This site on a YlbF family regulator from Pelotomaculum poses a mixed chemical problem. Its helices present phenylalanines, methionines and a tyrosine alongside several acidic side chains, so a binder has to cover a greasy surface while accommodating the charges around it. Nothing here is measured: structures and effects on binding alike are computed predictions.

Target sequence: MSEAILNKARELGLELSNSKEFQNVREAEMRMMQNPEAQSILQEFYSLQHALQSMQAQGLPLSESQQIEFADCQKRMFNNPYINNFFQAQEKFETILDQVNKIISDFIGIGGGCGSEDECHPGHDCGCGCS

Starting design, a 72-residue minibinder: SPAAPRPGETPEERKRRLMRLYMRLVKLRMKKSAIIEAAEANGGKVSPADQAELNSLQQKMDETIDAIQALQ

This is the structural model for those sequences.
Amino acid sequence: MSEAILNKARELGLELSNSKEFQNVREAEMRMMQNPEAQSILQEFYSLQHALQSMQAQGLPLSESQQIEFADCQKRMFNNPYINNFFQAQEKFETILDQVNKIISDFIGIGGGCGSEDECHPGHDCGCGCS
Amino acid sequence: SPAAPRPGETPEERKRRLMRLYMRLVKLRMKKSAIIEAAEANGGKVSPADQAELNSLQQKMDETIDAIQALQ
């Protein structure tokens, strides 16, 4: 019944947490956080993104200088090998989650609230059963 | 999965979770920009498949923003 479904979800969660793809994300994050240059870029990004979220919540536009500053920071993030490796590892794991979501959706066929493979991610309520 | 603060979570752990959400938001924004730029290079027309992808990416961005707000 529902207990059997929940047990399968727990088994899936264990397999995902033990997967090479997930372990690569964890390892890439650790290396990124230990690298001084990557940490410096991430701290700058955190401050800019935090300010951006606050301004957008108030309906305030970004200044031209803020747009340039943010774009420059993003460029440095993606050019940093540690940060870029983290993004790449994360993308591979998200592909696995998307594939899991598609398998589930194919079986039930009626995914009104779960019509997207991307709704099934670790940080959010997901109708596809992936977390 | 918990967007809200967890019992016993340190401030440093919360900051790392927030950082991951911010990084996810940047990645989603970059994916949308790539689709739009490709469409502009191809005459400005967004295919139905690309439009579906844009909608999916926007939904993920909205969910990420909600998680960020719940964490603050």

At the outset, the binder's first helix lays Met19, Tyr22, Met23, Val26 and Met30 against the target's hydrophobic surface, while its Arg16, Arg20, Arg24, Lys27 and Lys31 pair with target glutamates. Each step mutates the parent sequence, meaning the best binder so far.

## Step 1: Met30

Lysine in place of Met30 is likely an improvement. Both side chains rest against target Phe78, and the pose shifts. Lysine plausibly preserves that packing through its methylene groups while adding a charge suited to an acidic target, though it forms no salt bridge. This variant becomes the parent sequence.

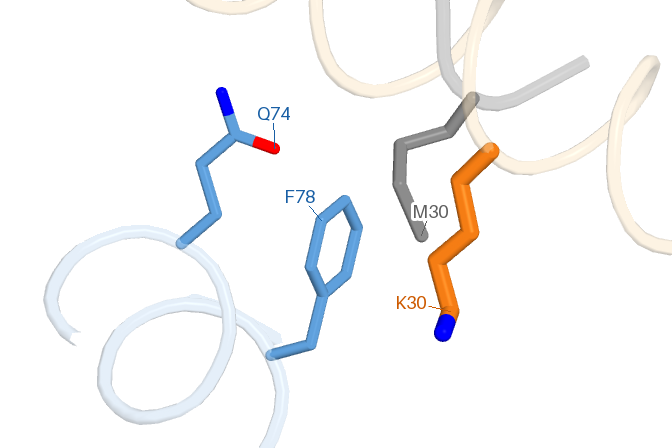
Lysine (orange) in place of binder Met30 (gray), with target Gln74 and Phe78 (blue). The close-ups each come from a single predicted structure, whose polar contacts are dashed; only those that persist from model to model count as bonds in the text.

## Step 2: Met23 and Val26

With phenylalanine in place of Met23 and leucine in place of Val26, the binder is predicted to hold the target far more loosely than the parent sequence does. Met23 had nestled among target Met32, Leu42, Met77, Phe86 and Phe87, and Val26 against target Phe45, Gln74 and Phe78. The variant cannot be placed reliably. Crowding is a reasonable guess, but either mutation could be responsible, and both are dropped.

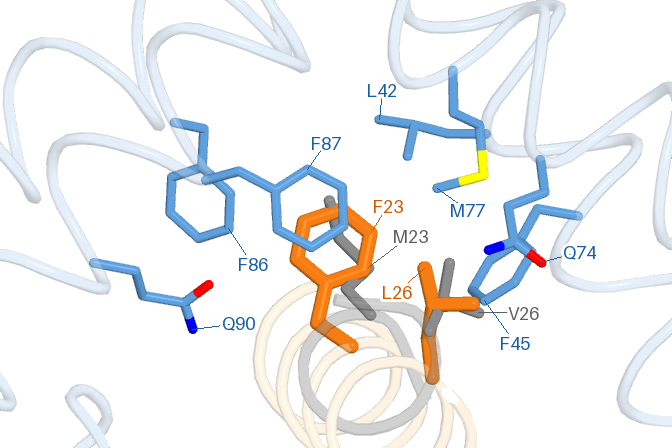
Phenylalanine and leucine in place of binder Met23 and Val26, with target Phe45, Met77, Phe86 and Phe87.

## Step 3: Ala3 and Met19

With aspartate in place of Ala3 and valine in place of Met19, we'd expect weaker binding than the parent sequence's. Binder position 3, in a loop, makes no lasting contact either way. Met19 had reached target Leu42, Phe45 and Tyr46, whereas valine meets target Met33 in a different pose. The shorter side chain is the likelier culprit, though it is not tested alone. Neither mutation is kept.

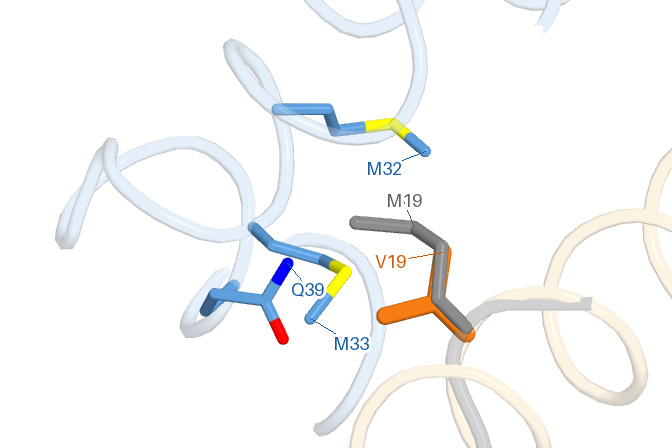
Valine in place of binder Met19, the old binder overlaid on the new pose, with target Met32, Met33 and Gln39.

## Step 4: Arg24

All told, the variant with isoleucine in place of Arg24 is predicted to bind more weakly. The salt bridge to target Glu94 disappears, and the binder adopts another pose, with isoleucine against target Pro122. The charge pair may help position the first helix. Arg24 stays.

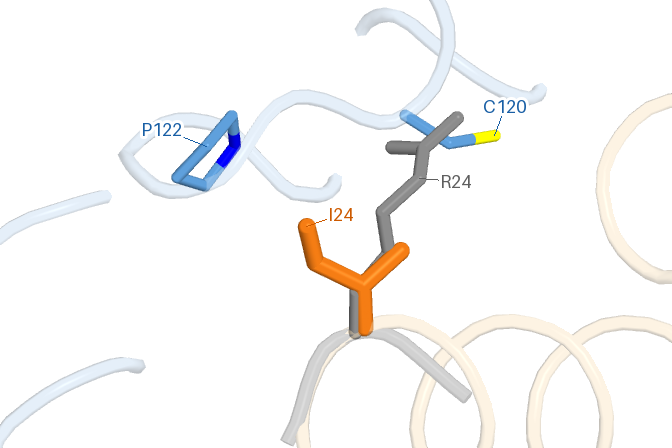
Isoleucine in place of binder Arg24, the old binder overlaid on the new pose, with target Cys120 and Pro122.

## Step 5: Leu21

For this binder, phenylalanine in place of Leu21 is modelled as binding-neutral. The pose shifts, but neither residue at this first-helix position steadily touches the target, so the ring probably has little to contribute. The parent sequence stands.

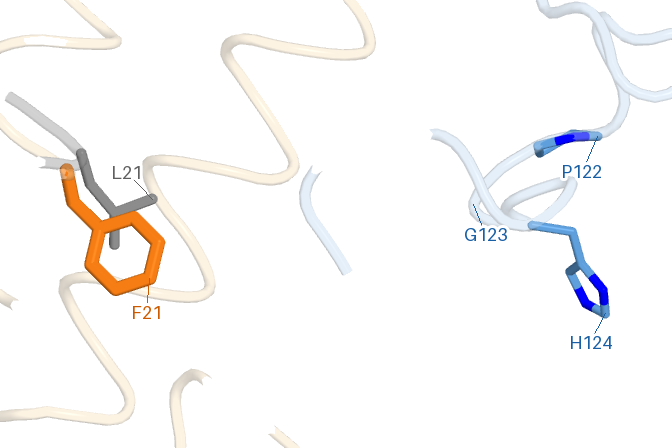
Phenylalanine in place of binder Leu21, with target Pro122, Gly123 and His124.

## Step 6: Tyr22

We assess tryptophan in place of Tyr22; the binder outperforms the parent sequence in predicted binding. Both rings lie against target Phe45, Tyr46, Gln49 and Gln53, and the broader indole may cover them more fully. As the pose adjusts, binder Arg20 gains contact with target Phe86, while binder Leu18 leaves target Tyr46. Trp22 is carried forward.

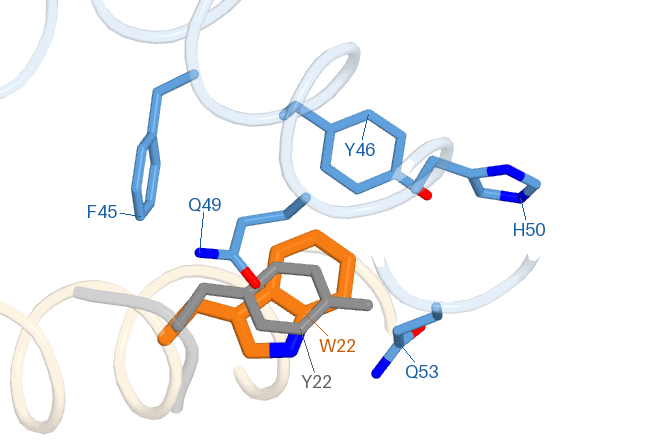
Tryptophan in place of binder Tyr22, with target Phe45, Tyr46, Gln49, His50 and Gln53.

## Step 7: Lys15

Aspartate in place of Lys15 is likely a wash. Packing against target Tyr46 gives way to a hydrogen bond with it, and the shifted pose brings binder Trp22 against target His50. The gains and losses may simply cancel. Lys15 is retained.

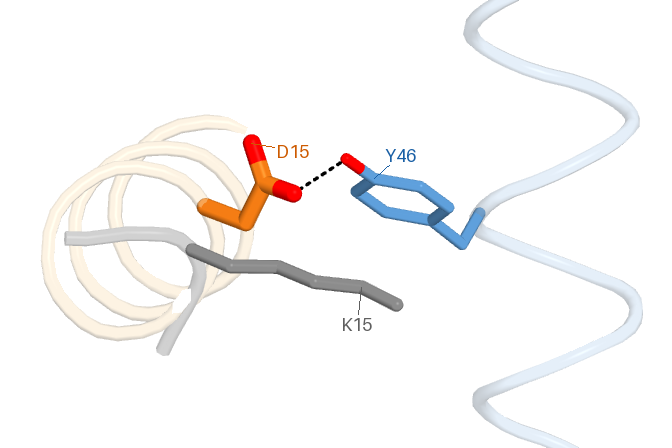
Aspartate in place of binder Lys15, with target Tyr46.

## Step 8: Arg24

With leucine in place of Arg24, the binder is expected to grip the target far more loosely than the parent sequence does. The pose shifts, and leucine finds no steady partner to replace the salt bridge with target Glu94. Together with the isoleucine result, this suggests that the position needs a polar group for that carboxylate. The mutation is discarded.

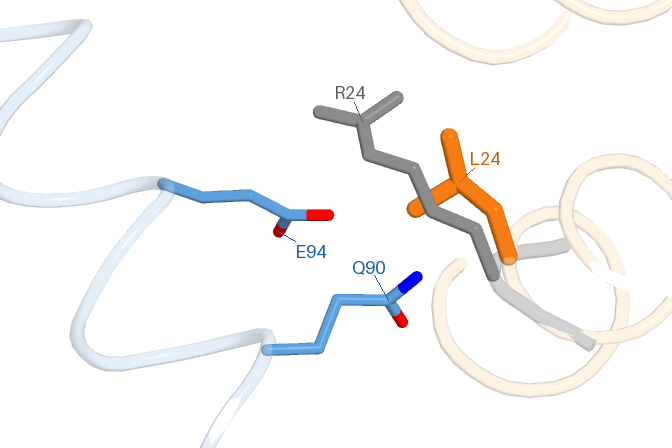
Leucine in place of binder Arg24, with target Gln90 and Glu94.

## Step 9: Arg16

For the variant with phenylalanine in place of Arg16, we'd expect weaker binding than the parent sequence's. Arginine only grazes target Glu29 here, while the ring settles on target Met33. The pose moves, separating binder Arg20 from target Phe86 and breaking a hydrogen bond from binder Gln72 to target Gln53. The new contact seems to cost more elsewhere than it earns, and Arg16 stays.

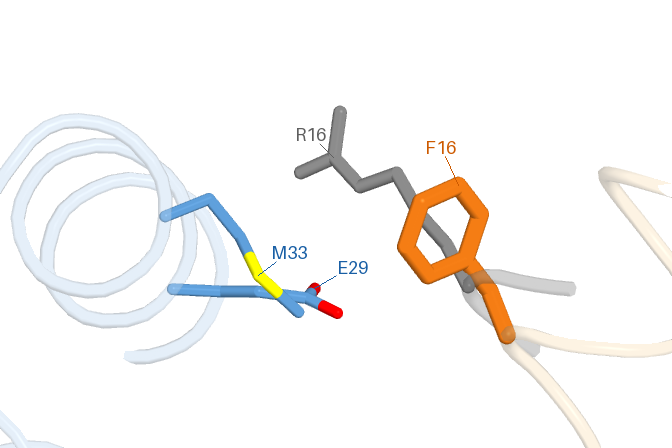
Phenylalanine in place of binder Arg16, with target Glu29 and Met33.

## Step 10: Lys30

All told, aspartate in place of Lys30 gives far weaker predicted binding. Lysine had leaned on target Phe78, and no dependable pose emerges for the variant. A short, negatively charged side chain probably suits neither that aromatic ring nor the acidic site. The parent sequence keeps Lys30.

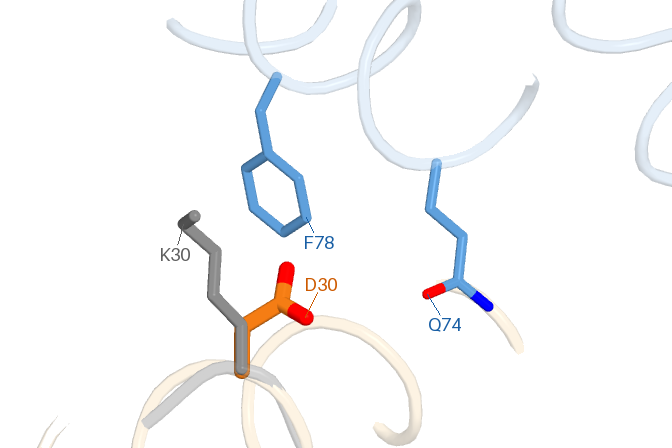
Aspartate in place of binder Lys30, overlaid on the earlier design's pose, with target Gln74 and Phe78.

## Step 11: Arg16

For this binder, asparagine in place of Arg16 is computed to be binding-neutral. In a shifted pose, a glancing contact with target Glu29 becomes an equally faint one with target Met33. The charge thus looks dispensable, which suggests that phenylalanine's penalty comes from its bulky, hydrophobic ring. Asparagine is not adopted.

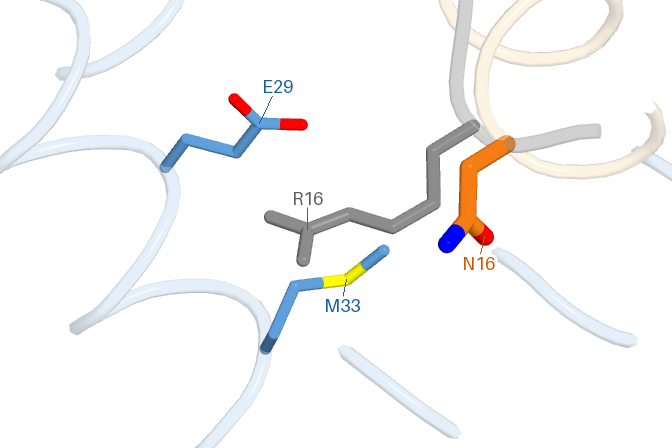
Asparagine in place of binder Arg16, with target Glu29 and Met33.

## Step 12: Met19

We assess arginine in place of Met19; predicted binding falls far below the parent sequence's. Methionine had fitted against target Leu42, Phe45 and Tyr46, and the variant's placement is uncertain. Burying a charge among those side chains is presumably costly, so Met19 remains.

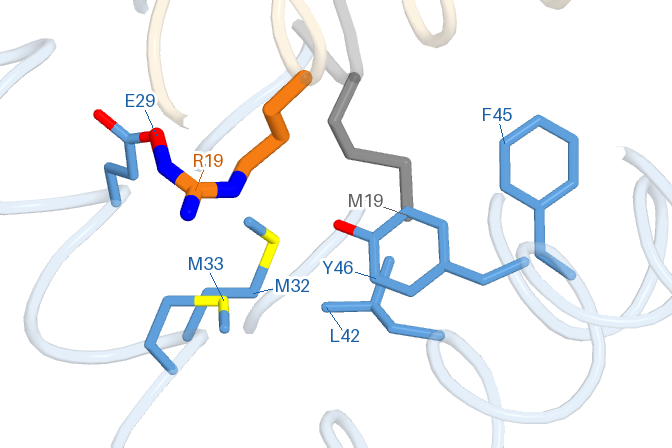
Arginine in place of binder Met19, with target Glu29, Leu42, Phe45 and Tyr46.

## Step 13: Val26 and Gln59

Alanine in place of Val26, together with arginine in place of Gln59, is likely an improvement. Alanine keeps target Phe45 but gives up target Gln74 and Phe78. Position 59, on the binder's second helix, has no steady contact before or after.

In the shifted pose, binder Trp22 gains target His50, and binder Lys27 trades its salt bridge with target Glu91 for contact with target Phe78. Binder Met19 and Met23 lose target Phe45 and Met77, respectively. Alanine may let the helix reseat, or arginine may add long-range attraction, but the two effects cannot be separated. Both mutations enter the parent sequence.

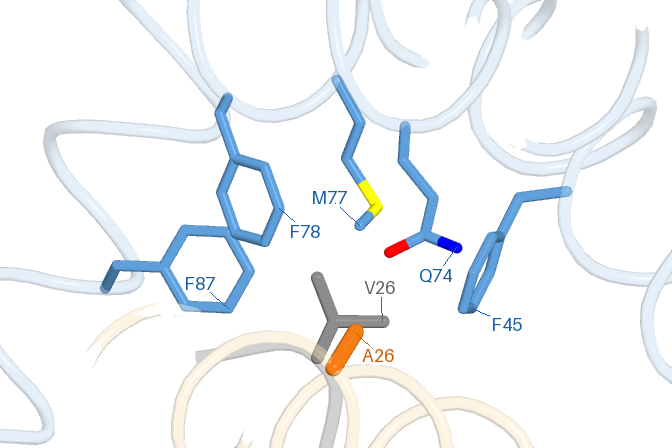
Alanine in place of binder Val26, with target Phe45, Gln74, Met77, Phe78 and Phe87.

## Step 14: Arg20 and Arg24

With tyrosine in place of Arg20 and histidine in place of Arg24, the binder is predicted to hold on about as tightly as the parent sequence does. Salt bridges to target Glu29 and Glu94 become hydrogen bonds, and tyrosine lies against target Glu29 and Phe86. Binder Lys27 leaves target Phe78 and pairs with target Glu94, perhaps compensating for the lost charge. Neither mutation is kept.

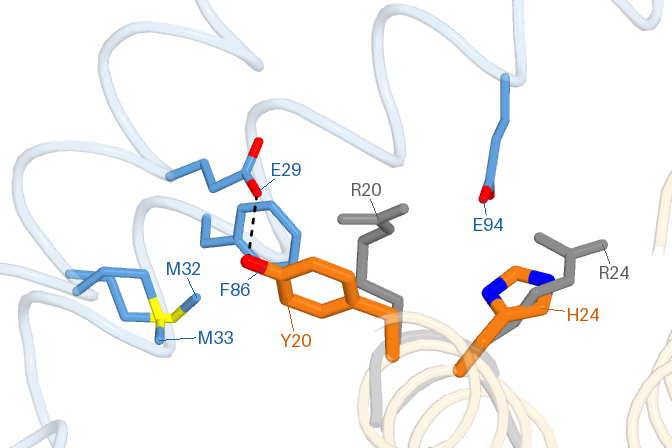
Tyrosine and histidine in place of binder Arg20 and Arg24, with target Glu29, Phe86 and Glu94.

## Step 15: Ser56

For the variant with arginine in place of Ser56, we'd expect binding on par with the parent sequence's. Serine has no steady partner, while arginine reaches from the second helix to form a salt bridge with target Asp98. The cost of desolvating and ordering the side chain may offset that gain. Ser56 stays.

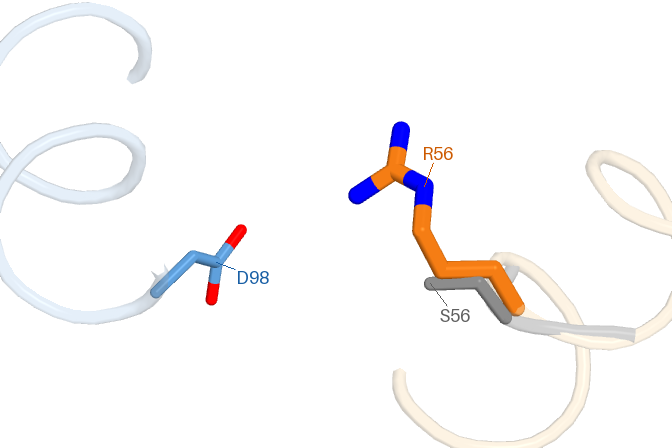
Arginine in place of binder Ser56, with target Asp98.

## Step 16: Arg24 and Lys27

All told, histidine in place of Arg24 with tyrosine in place of Lys27 leaves predicted binding about the same. Histidine again hydrogen-bonds to target Glu94. Tyrosine preserves lysine's contacts with target Phe78 and Phe87 and adds packing and a hydrogen bond with target Glu91, while binder Arg20 loses target Phe86. The replacements appear to do much the same jobs, and the parent sequence stands.

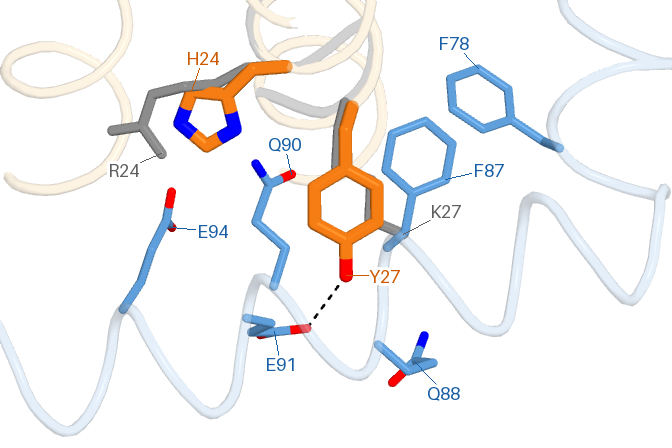
Histidine and tyrosine in place of binder Arg24 and Lys27, with target Phe78, Phe87, Glu91 and Glu94.

## Step 17: Lys30 and Lys60

For this binder, leucine in place of Lys30 with glycine in place of Lys60 is predicted to hinder binding severely. Leucine still touches target Phe78, but glycine forfeits Lys60's packing against target Glu94 and its salt bridges to target Glu94 and Asp98. The pose shifts, and binder Lys27 picks up target Glu94. Lost charge at either position, or a second helix loosened by glycine, could explain the drop. Both mutations are rejected.

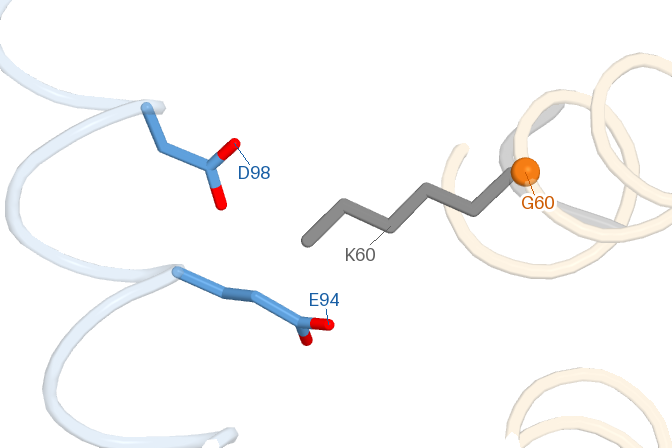
Glycine in place of binder Lys60, with target Glu94 and Asp98.

## The resulting design

The best design comes from step 13 and carries Trp22, Ala26, Lys30 and Arg59. It is predicted to bind far better than the starting design, with a confidently modelled interface.

Final sequence: SPAAPRPGETPEERKRRLMRLWMRLAKLRKKKSAIIEAAEANGGKVSPADQAELNSLQRKMDETIDAIQALQ

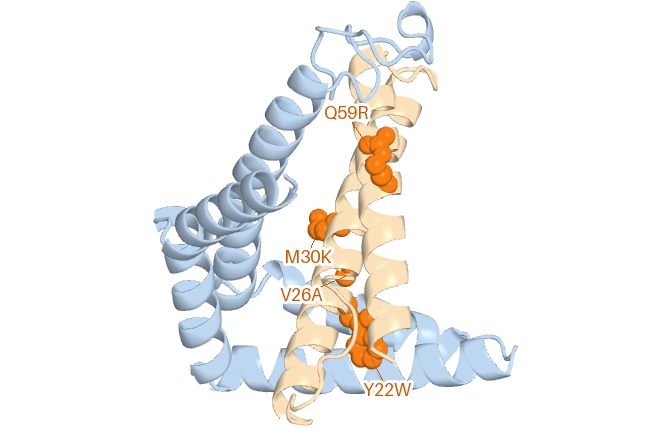
The final complex, target in pale blue and binder in pale orange, with side chains that differ from the start as orange spheres.

## What this target wants

The predictions favor a first helix with a hydrophobic center: Met19 against target Leu42 and Tyr46, a broad aromatic at binder position 22 over target Phe45 and Tyr46, and Met23 reaching target Phe86 and Phe87. Alanine fits at binder position 26, though its benefit is seen only alongside Arg59. At binder position 30, beside target Phe78, lysine is preferred to methionine.

Around that center, the predictions favor polar partners for the target's acids. Binder position 24 should offer target Glu94 a salt bridge or hydrogen bond, and binder positions 20 and 27 accept tyrosine in the pairs tried. Binder Lys60, bridging target Glu94 and Asp98, looks worth keeping, although its removal is never tested alone.

They disfavor arginine at binder position 19, aspartate at 30, aliphatic residues at 24 and phenylalanine at 16. With less certainty about the individual cause, they also warn against shortening the side chain at 19 or enlarging those at 23 and 26 together.